Side-chain changes in a minibinder for bacterial dihydrofolate reductase

The target is a bacterial dihydrofolate reductase: MTRAPLAIVVAIGDGGVIGINGELPWRIPEDMRHFKSVTMGHAIVMGRKTFESIGKPLPGRRNVVVSRSPSFSAPGCDVVASFEEAVALARQTDDEPRIIGGSSIYEAALPVATRIFLTEVHRKLEGDTFFPAFDRSEWREVDRRKGESEGVEFVALER

The starting design is a 63-residue minibinder: EEVEIDLASLFTFLYFFGAPPLRIDEGKNILYDDDGKKYKVDPKQKEEFKKMYEEAKEIAESD

Co-folded model of the target and the binder:
């Protein structure tokens, strides 16, 4: 019996850092290219705060935003009240939707995700937002390549 | 309505959104987004802003 495909896309710095002040803690264009590569043409699922950091729908991708707030508006996106609704909607058009954060959405995704496109940023950086703890032993590393940027590696985890 | 923007904010935007049409008014140190919204740019960082945008544009146009 297998889980239905669902991918997390995330870049994680030393200590689990994924953000600071609503922004990425690093400026790594190579990871920008990787993010485009693994998300383009897919449905992307994000939380309200992540959408607010972006401000507009990402082009070439079906944008699904999770918010329970009735006053929240995201023109050009599908807005749903729960993570489960977001994934169900995304799967209508995508066999393996992409979860792009933030922390609360990653927490909801981890119990059911089947793949992680992980960028390891081996740098000590200040942050206020962290990727949730998870049991790495449940995951099989199926690919790893060293980036051209200092301390950057691109990893694929599956289960 | 001029909100200050720094390099970290621009990179975060370009990271997720790609490189939409942006322009800088060189004489006023103002960046305009594709909706016409204005952002104040530190004159000392203006060339870095331009370089960052051009790099993101190259990434957006690549396969």
């Amino acid at each position: 019996m297998t889980r239905a495909p669902l991918a997390i896309v995330v870049a994680i710095g030393d200590g689990g850092v994924i953000g600071i002040n609503g922004e990425l803690p690093w400026r790594i264009p190579e990871d920008m290219r990787h993010f485009k590569s693994v998300t383009m043409g897919h449905a992307i699922v994000m939380g309200r705060k992540t959408f607010e950091s972006i401000g507009k729908p990402l082009p070439g991708r079906r944008n699904v935003v999770v918010s329970r707030s009735p006053s929240f508006s995201a023109p050009g996106c599908d807005v749903v009240a729960s993570f489960e609704e977001a994934v169900a909607l995304a799967r209508q058009t995508d066999d393996e939707p992409r979860i792009i954060g933030g922390s609360s959405i990653y927490e909801a995704a981890l119990p059911v995700a089947t793949r992680i496109f992980l960028t390891e940023v081996h740098r000590k950086l200040e942050g206020d937002t962290f990727f949730p703890a998870f049991d790495r032993s449940e995951w099989r590393e199926v690919d790893r390549r060293k980036g051209e940027s200092e301390g950057v590696e691109f990893v694929a985890l599956e289960r | 309505e001029e909100v200050e923007i720094d390099l970290a904010s621009l990179f975060t935007f370009l990271y997720f959104f790609g490189a939409p049409p942006l322009r800088i008014d060189e004489g006023k140190n103002i960046l305009y987004d594709d909706d016409g919204k204005k952002y104040k740019v530190d004159p000392k960082q203006k060339e870095e802003f331009k370089k960052m945008y051009e790099e993101a544009k190259e990434i957006a146009e690549s396969d």

The site on the target includes a loop running from Gly22 to Ile28, a helix carrying Pro29, Asp31, Met32, Arg33, Phe35 and Lys36, and a further stretch from Ile54 to Pro59. The binder meets this mix of greasy and charged side chains with two helices and nearby loops. Each candidate makes one mutation in the running best, which at first is the starting design. All structures and binding effects here, however plausible, are computed rather than measured.

If p.Leu7Tyr is made, binding to the target is probably severely compromised. Leu7, in the binder's first helix, rests against the target's Arg27, and with tyrosine there the binder can no longer be placed with confidence. Arginine's hydrocarbon stem makes a reasonable partner for leucine, and a long, rigid ring may not fit the same space.

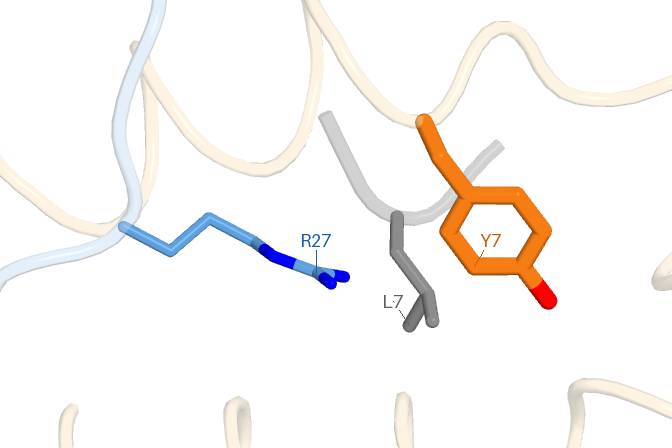
The p.Leu7Tyr variant laid onto the earlier design's pose near target Arg27, with the old side chain gray, the new one orange and target residues blue. Each close-up shows one of several predicted models, with close polar atoms joined by dashes; the description keeps to bonds found in a majority of the models.

When p.Tyr15Met is applied, contact with the target should weaken sharply. Tyr15, also in the binder's first helix, packs among target Leu24, Asp31, Met32 and Phe35 and forms a hydrogen bond to Asp31. This candidate yields no reliable complex. Methionine is hydrophobic, but its flexible chain offers neither a flat face nor a hydroxyl, and either loss could matter.

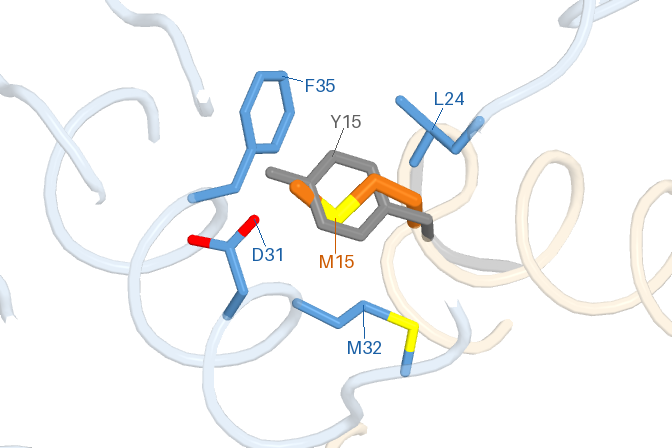
The p.Tyr15Met mutation with target Leu24, Asp31, Met32 and Phe35.

The p.Tyr15Arg variant is assessed next, and its predicted binding is far weaker than that of the running best. Arginine could in principle replace tyrosine's hydrogen bond with a salt bridge to target Asp31, yet no convincing bound arrangement emerges. Burying a charge among the target's Leu24, Met32 and Phe35 probably costs more than that pairing could repay.

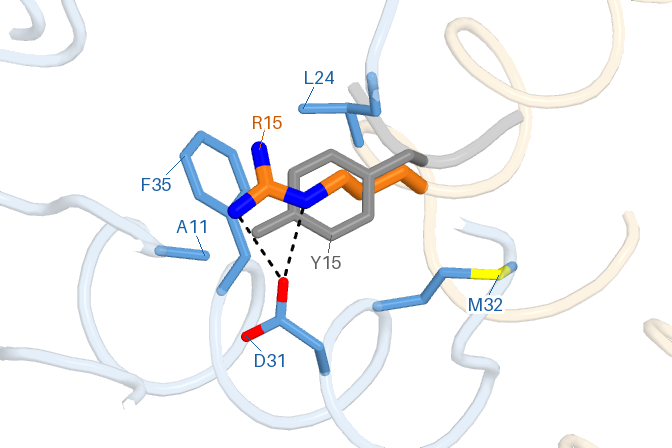
The p.Tyr15Arg mutation with target Ala11, Leu24, Asp31, Met32 and Phe35.

The complex formed by the target and the binder bearing p.Leu7Ala is likely looser than with the running best, and its geometry is uncertain. Alanine suits a helix, but its methyl group is probably too short to reach target Arg27 as leucine does. The penalty is smaller than with tyrosine, suggesting that a gap here is easier to bear than extra bulk.

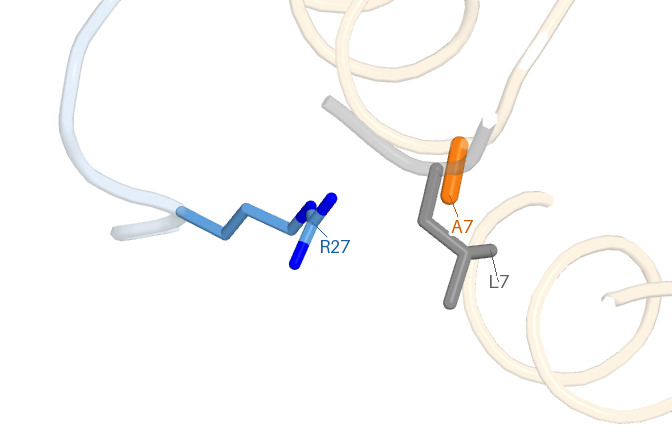
The p.Leu7Ala mutation beside target Arg27.

Predicted affinity following p.Phe16Tyr turns out about the same. In the binder's first helix, Phe16 lies against a hydrophobic patch made of target Phe35, Ile54 and Leu58, and tyrosine touches the same residues. The shared ring appears to do the work, with the hydroxyl tolerated but adding nothing evident. The running best keeps phenylalanine.

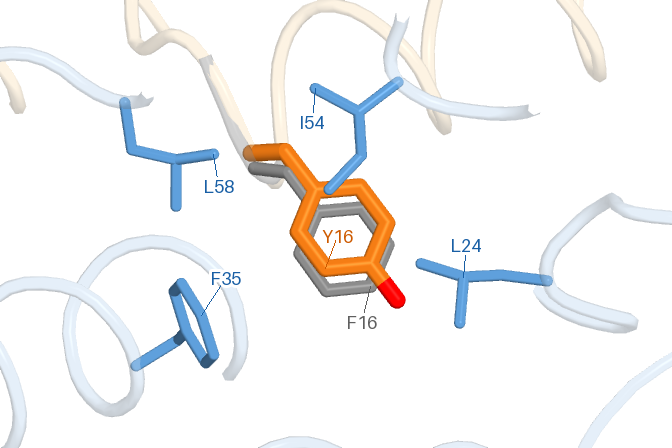
The p.Phe16Tyr mutation with target Leu24, Phe35, Ile54 and Leu58.

If p.Phe11Asp is introduced, binding probably suffers badly. Phe11 reaches from the binder's first helix to target Leu24, Trp26, Arg27, Ile28, Pro29 and Met32, where the loop runs into the helix. The aspartate candidate has no dependable placement. A short, charged side chain would leave much of this largely nonpolar surface uncovered and would be costly to pull out of water.

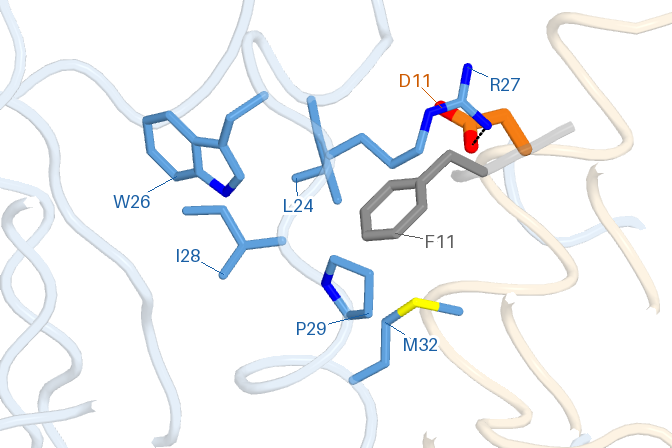
The p.Phe11Asp mutation with target Leu24, Trp26, Arg27, Ile28, Pro29 and Met32.

When p.Tyr15Leu is applied, the hold on the target should weaken greatly, and how the binder would sit becomes unclear. Leucine is greasy enough for the target's Leu24, Met32 and Phe35, but it is shorter than tyrosine, branched and unable to hydrogen bond to Asp31. Together with the methionine result, this suggests that hydrophobicity alone is not enough here.

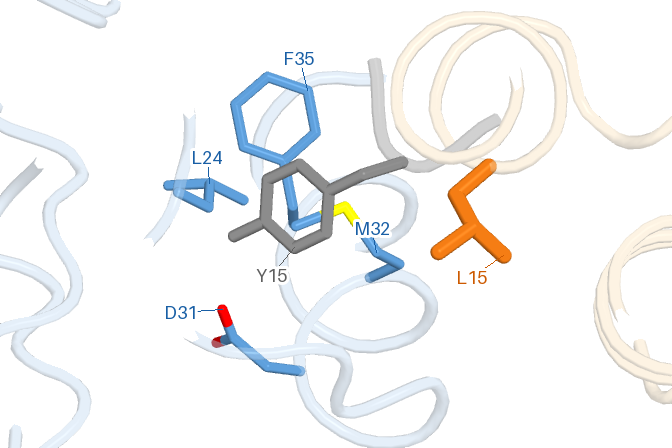
The p.Tyr15Leu mutation with target Leu24, Asp31, Met32 and Phe35.

The next candidate carries p.Leu14Lys, and its computed binding is much weaker than that of the running best. Leu14, in the binder's first helix, leans on target Met32, as do the binder's Phe11 and Tyr15. No trustworthy complex emerges with lysine, whose charged tip may be unwelcome in this hydrophobic cluster.

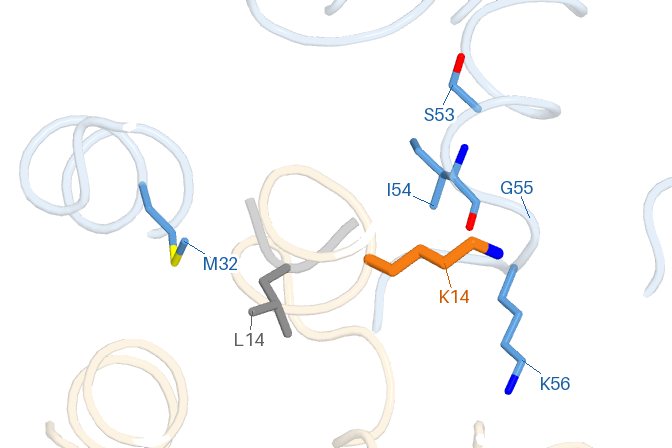
The p.Leu14Lys variant laid onto the earlier design's pose, with target Met32, Ser53, Ile54, Gly55 and Lys56.

With the binder bearing p.Asp35Gln, the complex is likely looser than with the running best. Asp35 sits in a binder loop where it and neighboring Asp34 each form a salt bridge to target Lys56. The candidate's own contacts are uncertain, but glutamine is neutral, so lost attraction to the lysine is a plausible cause.

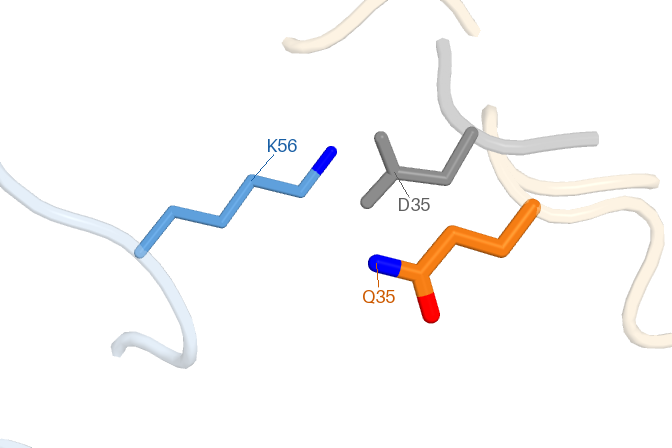
The p.Asp35Gln mutation beside target Lys56.

Modelled affinity following p.Ala60Glu comes out lower. Ala60, near the end of the binder's second helix, makes a backbone hydrogen bond with target Lys36. A glutamate near a lysine sounds attractive, and a backbone bond need not depend on the side chain. The candidate gives no reliable structure, and the known contacts do not explain the drop.

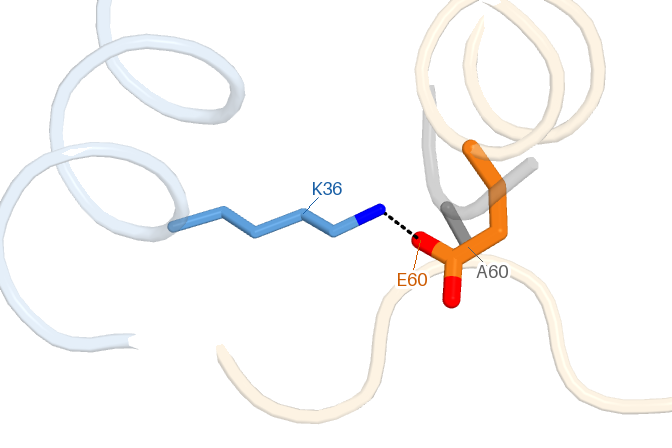
The p.Ala60Glu mutation beside target Lys36.

If p.Tyr15Phe is made, binding is probably left much as it is. Removing the hydroxyl sacrifices the hydrogen bond to target Asp31, while the ring still packs against Leu24, Asp31, Met32 and Phe35. Set beside methionine, arginine and leucine, this points to the aromatic ring as the feature that matters. Tyrosine stays in the running best.

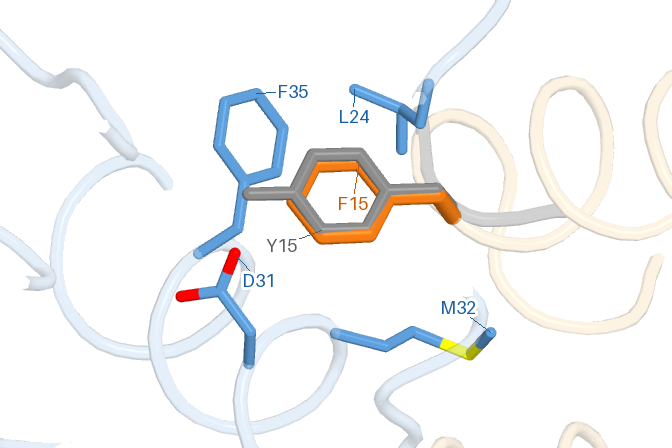
The p.Tyr15Phe mutation with target Leu24, Asp31, Met32 and Phe35.

When p.Phe17Trp is applied, contact with the target should weaken. Phe17, toward the end of the binder's first helix, lies along target Lys56, Pro57 and Pro59. Aromatic rings often pair well with proline, but tryptophan leaves the binder's position in doubt. Its fused rings may be too wide for this spot.

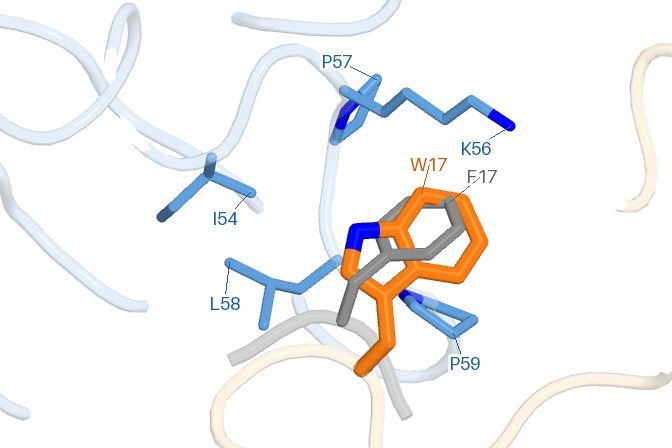
The p.Phe17Trp mutation with target Ile54, Lys56, Pro57, Leu58 and Pro59.

The variant assessed here is p.Leu14Ile, and its expected binding is weaker than that of the running best, with no clear bound structure. Isoleucine matches leucine in size but branches closer to the backbone, which may suit the helix less well or spoil the fit against target Met32. It costs less than lysine, consistent with a preference for nonpolar side chains.

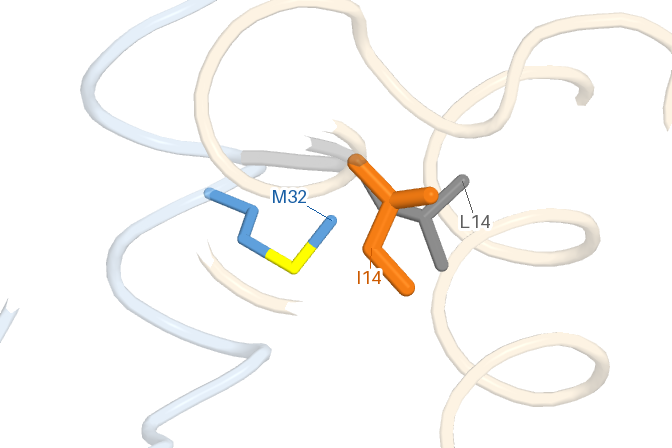
The p.Leu14Ile mutation beside target Met32.

The complex between the target and the binder bearing p.Thr12Ser is likely looser than with the running best. Thr12, in the binder's first helix, packs against target Glu23 and hydrogen bonds to the backbone of Leu24. Serine retains a hydroxyl, yet the candidate cannot be placed reliably. Threonine's methyl group may supply packing or keep the hydroxyl properly aimed.

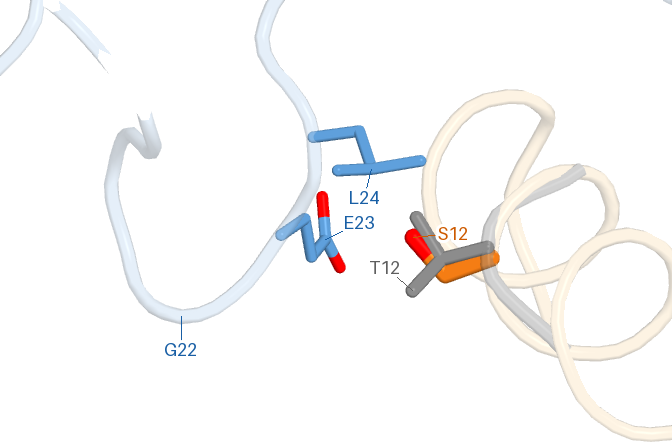
The p.Thr12Ser mutation with target Gly22, Glu23 and Leu24.

Predicted affinity following p.Phe17Tyr turns out higher. Tyrosine keeps phenylalanine's contacts with target Lys56, Pro57 and Pro59 and also reaches Ile54. Unlike tryptophan, it lengthens the side chain without widening the ring, which may explain the better fit. This candidate becomes the running best.

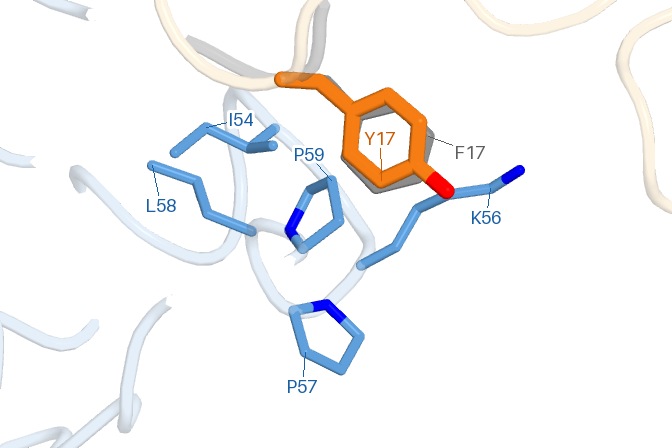
The p.Phe17Tyr mutation with target Ile54, Lys56, Pro57, Leu58 and Pro59.

If p.Phe16Ile is added to this new running best, binding is probably heavily compromised. The ring that meets target Phe35, Ile54 and Leu58 is gone, and no convincing complex remains. Since tyrosine is tolerated here, the patch seems to need an aromatic ring's reach and flat face, which isoleucine lacks.

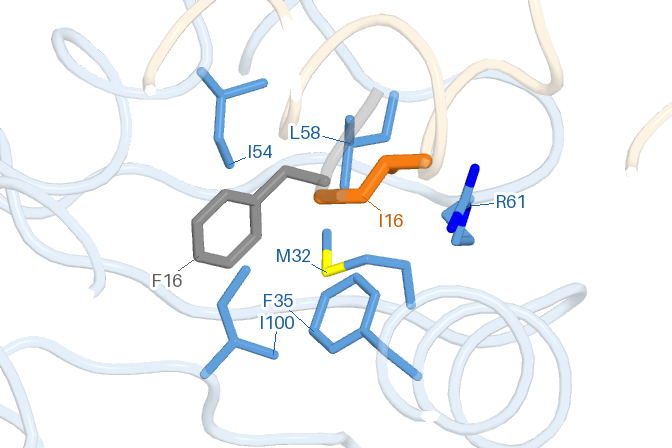
The p.Phe16Ile mutation with target Met32, Phe35, Ile54, Leu58, Arg61 and Ile100.

When p.Asp33Tyr is applied, contact with the target should weaken drastically, and the binder's placement becomes uncertain. Asp33, in the binder's second strand, only grazes target Lys56, so direct contacts do not account for so large an effect. The aspartate might help shape the adjoining binder loop, which presents Asp34 and Asp35 to that lysine.

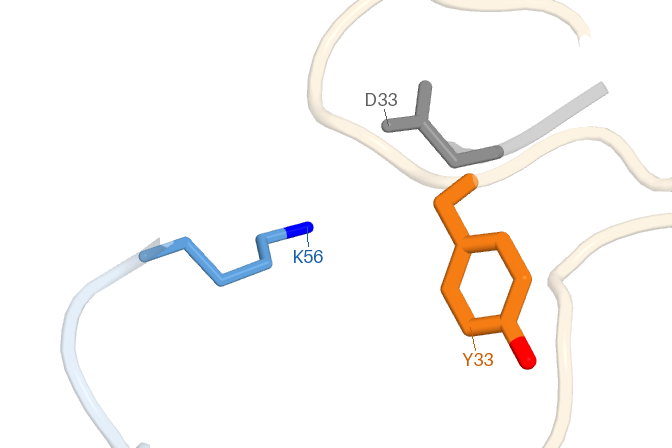
The p.Asp33Tyr mutation beside target Lys56.

Next comes the p.Ser62Glu variant, whose computed binding is stronger than that of the running best. Ser62, at the end of the binder's second helix, has a backbone hydrogen bond with target Lys36. Glutamate keeps that bond, lies against target Arg33 and forms a salt bridge with it. Its extra length and negative charge probably explain the gain, and it is carried forward alongside Tyr17.

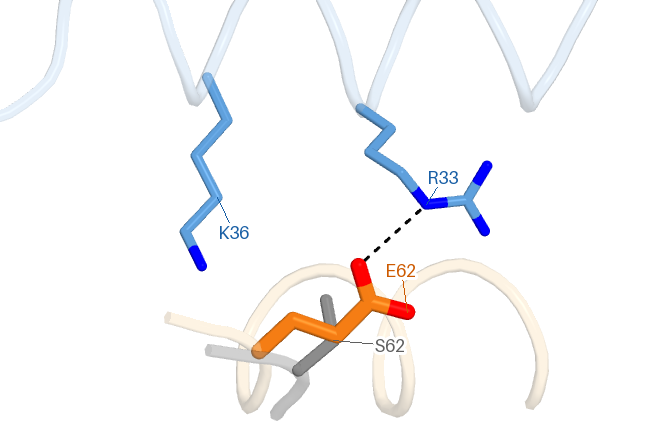
The p.Ser62Glu mutation with target Arg33 and Lys36.

The complex formed by the target and the binder bearing p.Asp6Thr is likely tighter than with the running best. Asp6, in the loop before the binder's first helix, holds a negative charge close to target Glu23, whereas neutral threonine only brushes that residue. Relief of repulsion is a reasonable explanation, though other contacts shift too: binder Met52 now meets target Arg27, and binder Ser9 loses its hydrogen bond to target Glu23. The mutation is kept.

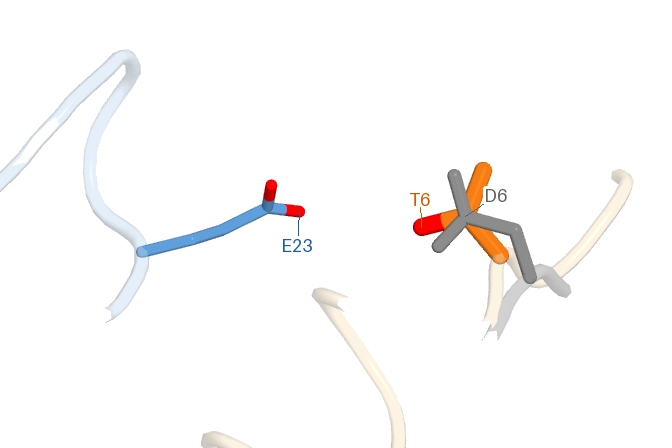
The p.Asp6Thr mutation beside target Glu23.

The best design overall combines p.Phe17Tyr, p.Ser62Glu and p.Asp6Thr, and it is predicted to bind far better than the starting design.

Its sequence is: EEVEITLASLFTFLYFYGAPPLRIDEGKNILYDDDGKKYKVDPKQKEEFKKMYEEAKEIAEED

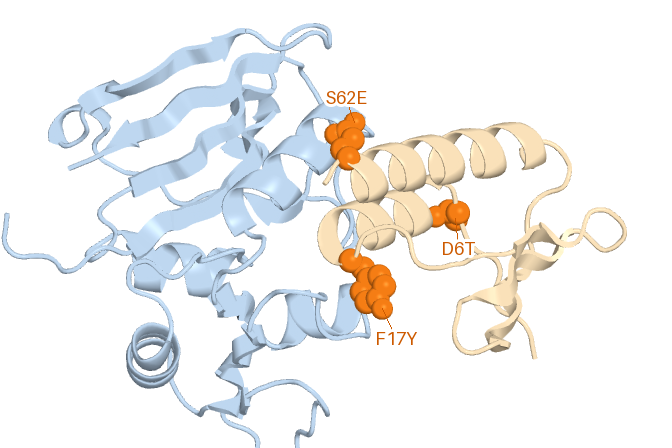
The whole final complex, with the target pale blue, the binder pale orange and the side chains that differ from the start as orange spheres.

For this target, the predictions favor a binder whose first helix presents a cluster of aromatic rings. Phe11 covers the target surface from Leu24 to Met32, while binder positions 15 and 16, both against target Phe35, each accept phenylalanine or tyrosine. Binder position 17 does best with tyrosine along target Lys56, Pro57 and Pro59. Its added contact with target Ile54 is absent from the final model, where binder Phe13 meets that residue, so the reason for this preference remains tentative. Around the rings, the binder's Leu7, Thr12 and Leu14 fare better than every replacement tried.

At the edges, the predictions favor complementary charge: binder Asp33, Asp34 and Asp35 near target Lys56, binder Glu62 against target Arg33, and a neutral residue at binder position 6 beside target Glu23. They argue against removing the rings at binder positions 11, 15 and 16, putting charge into the hydrophobic cluster, or adding bulk such as tyrosine at 7 or tryptophan at 17. Nor do they reward every acid placed near a target lysine, since binder position 60 does better with alanine than with glutamate.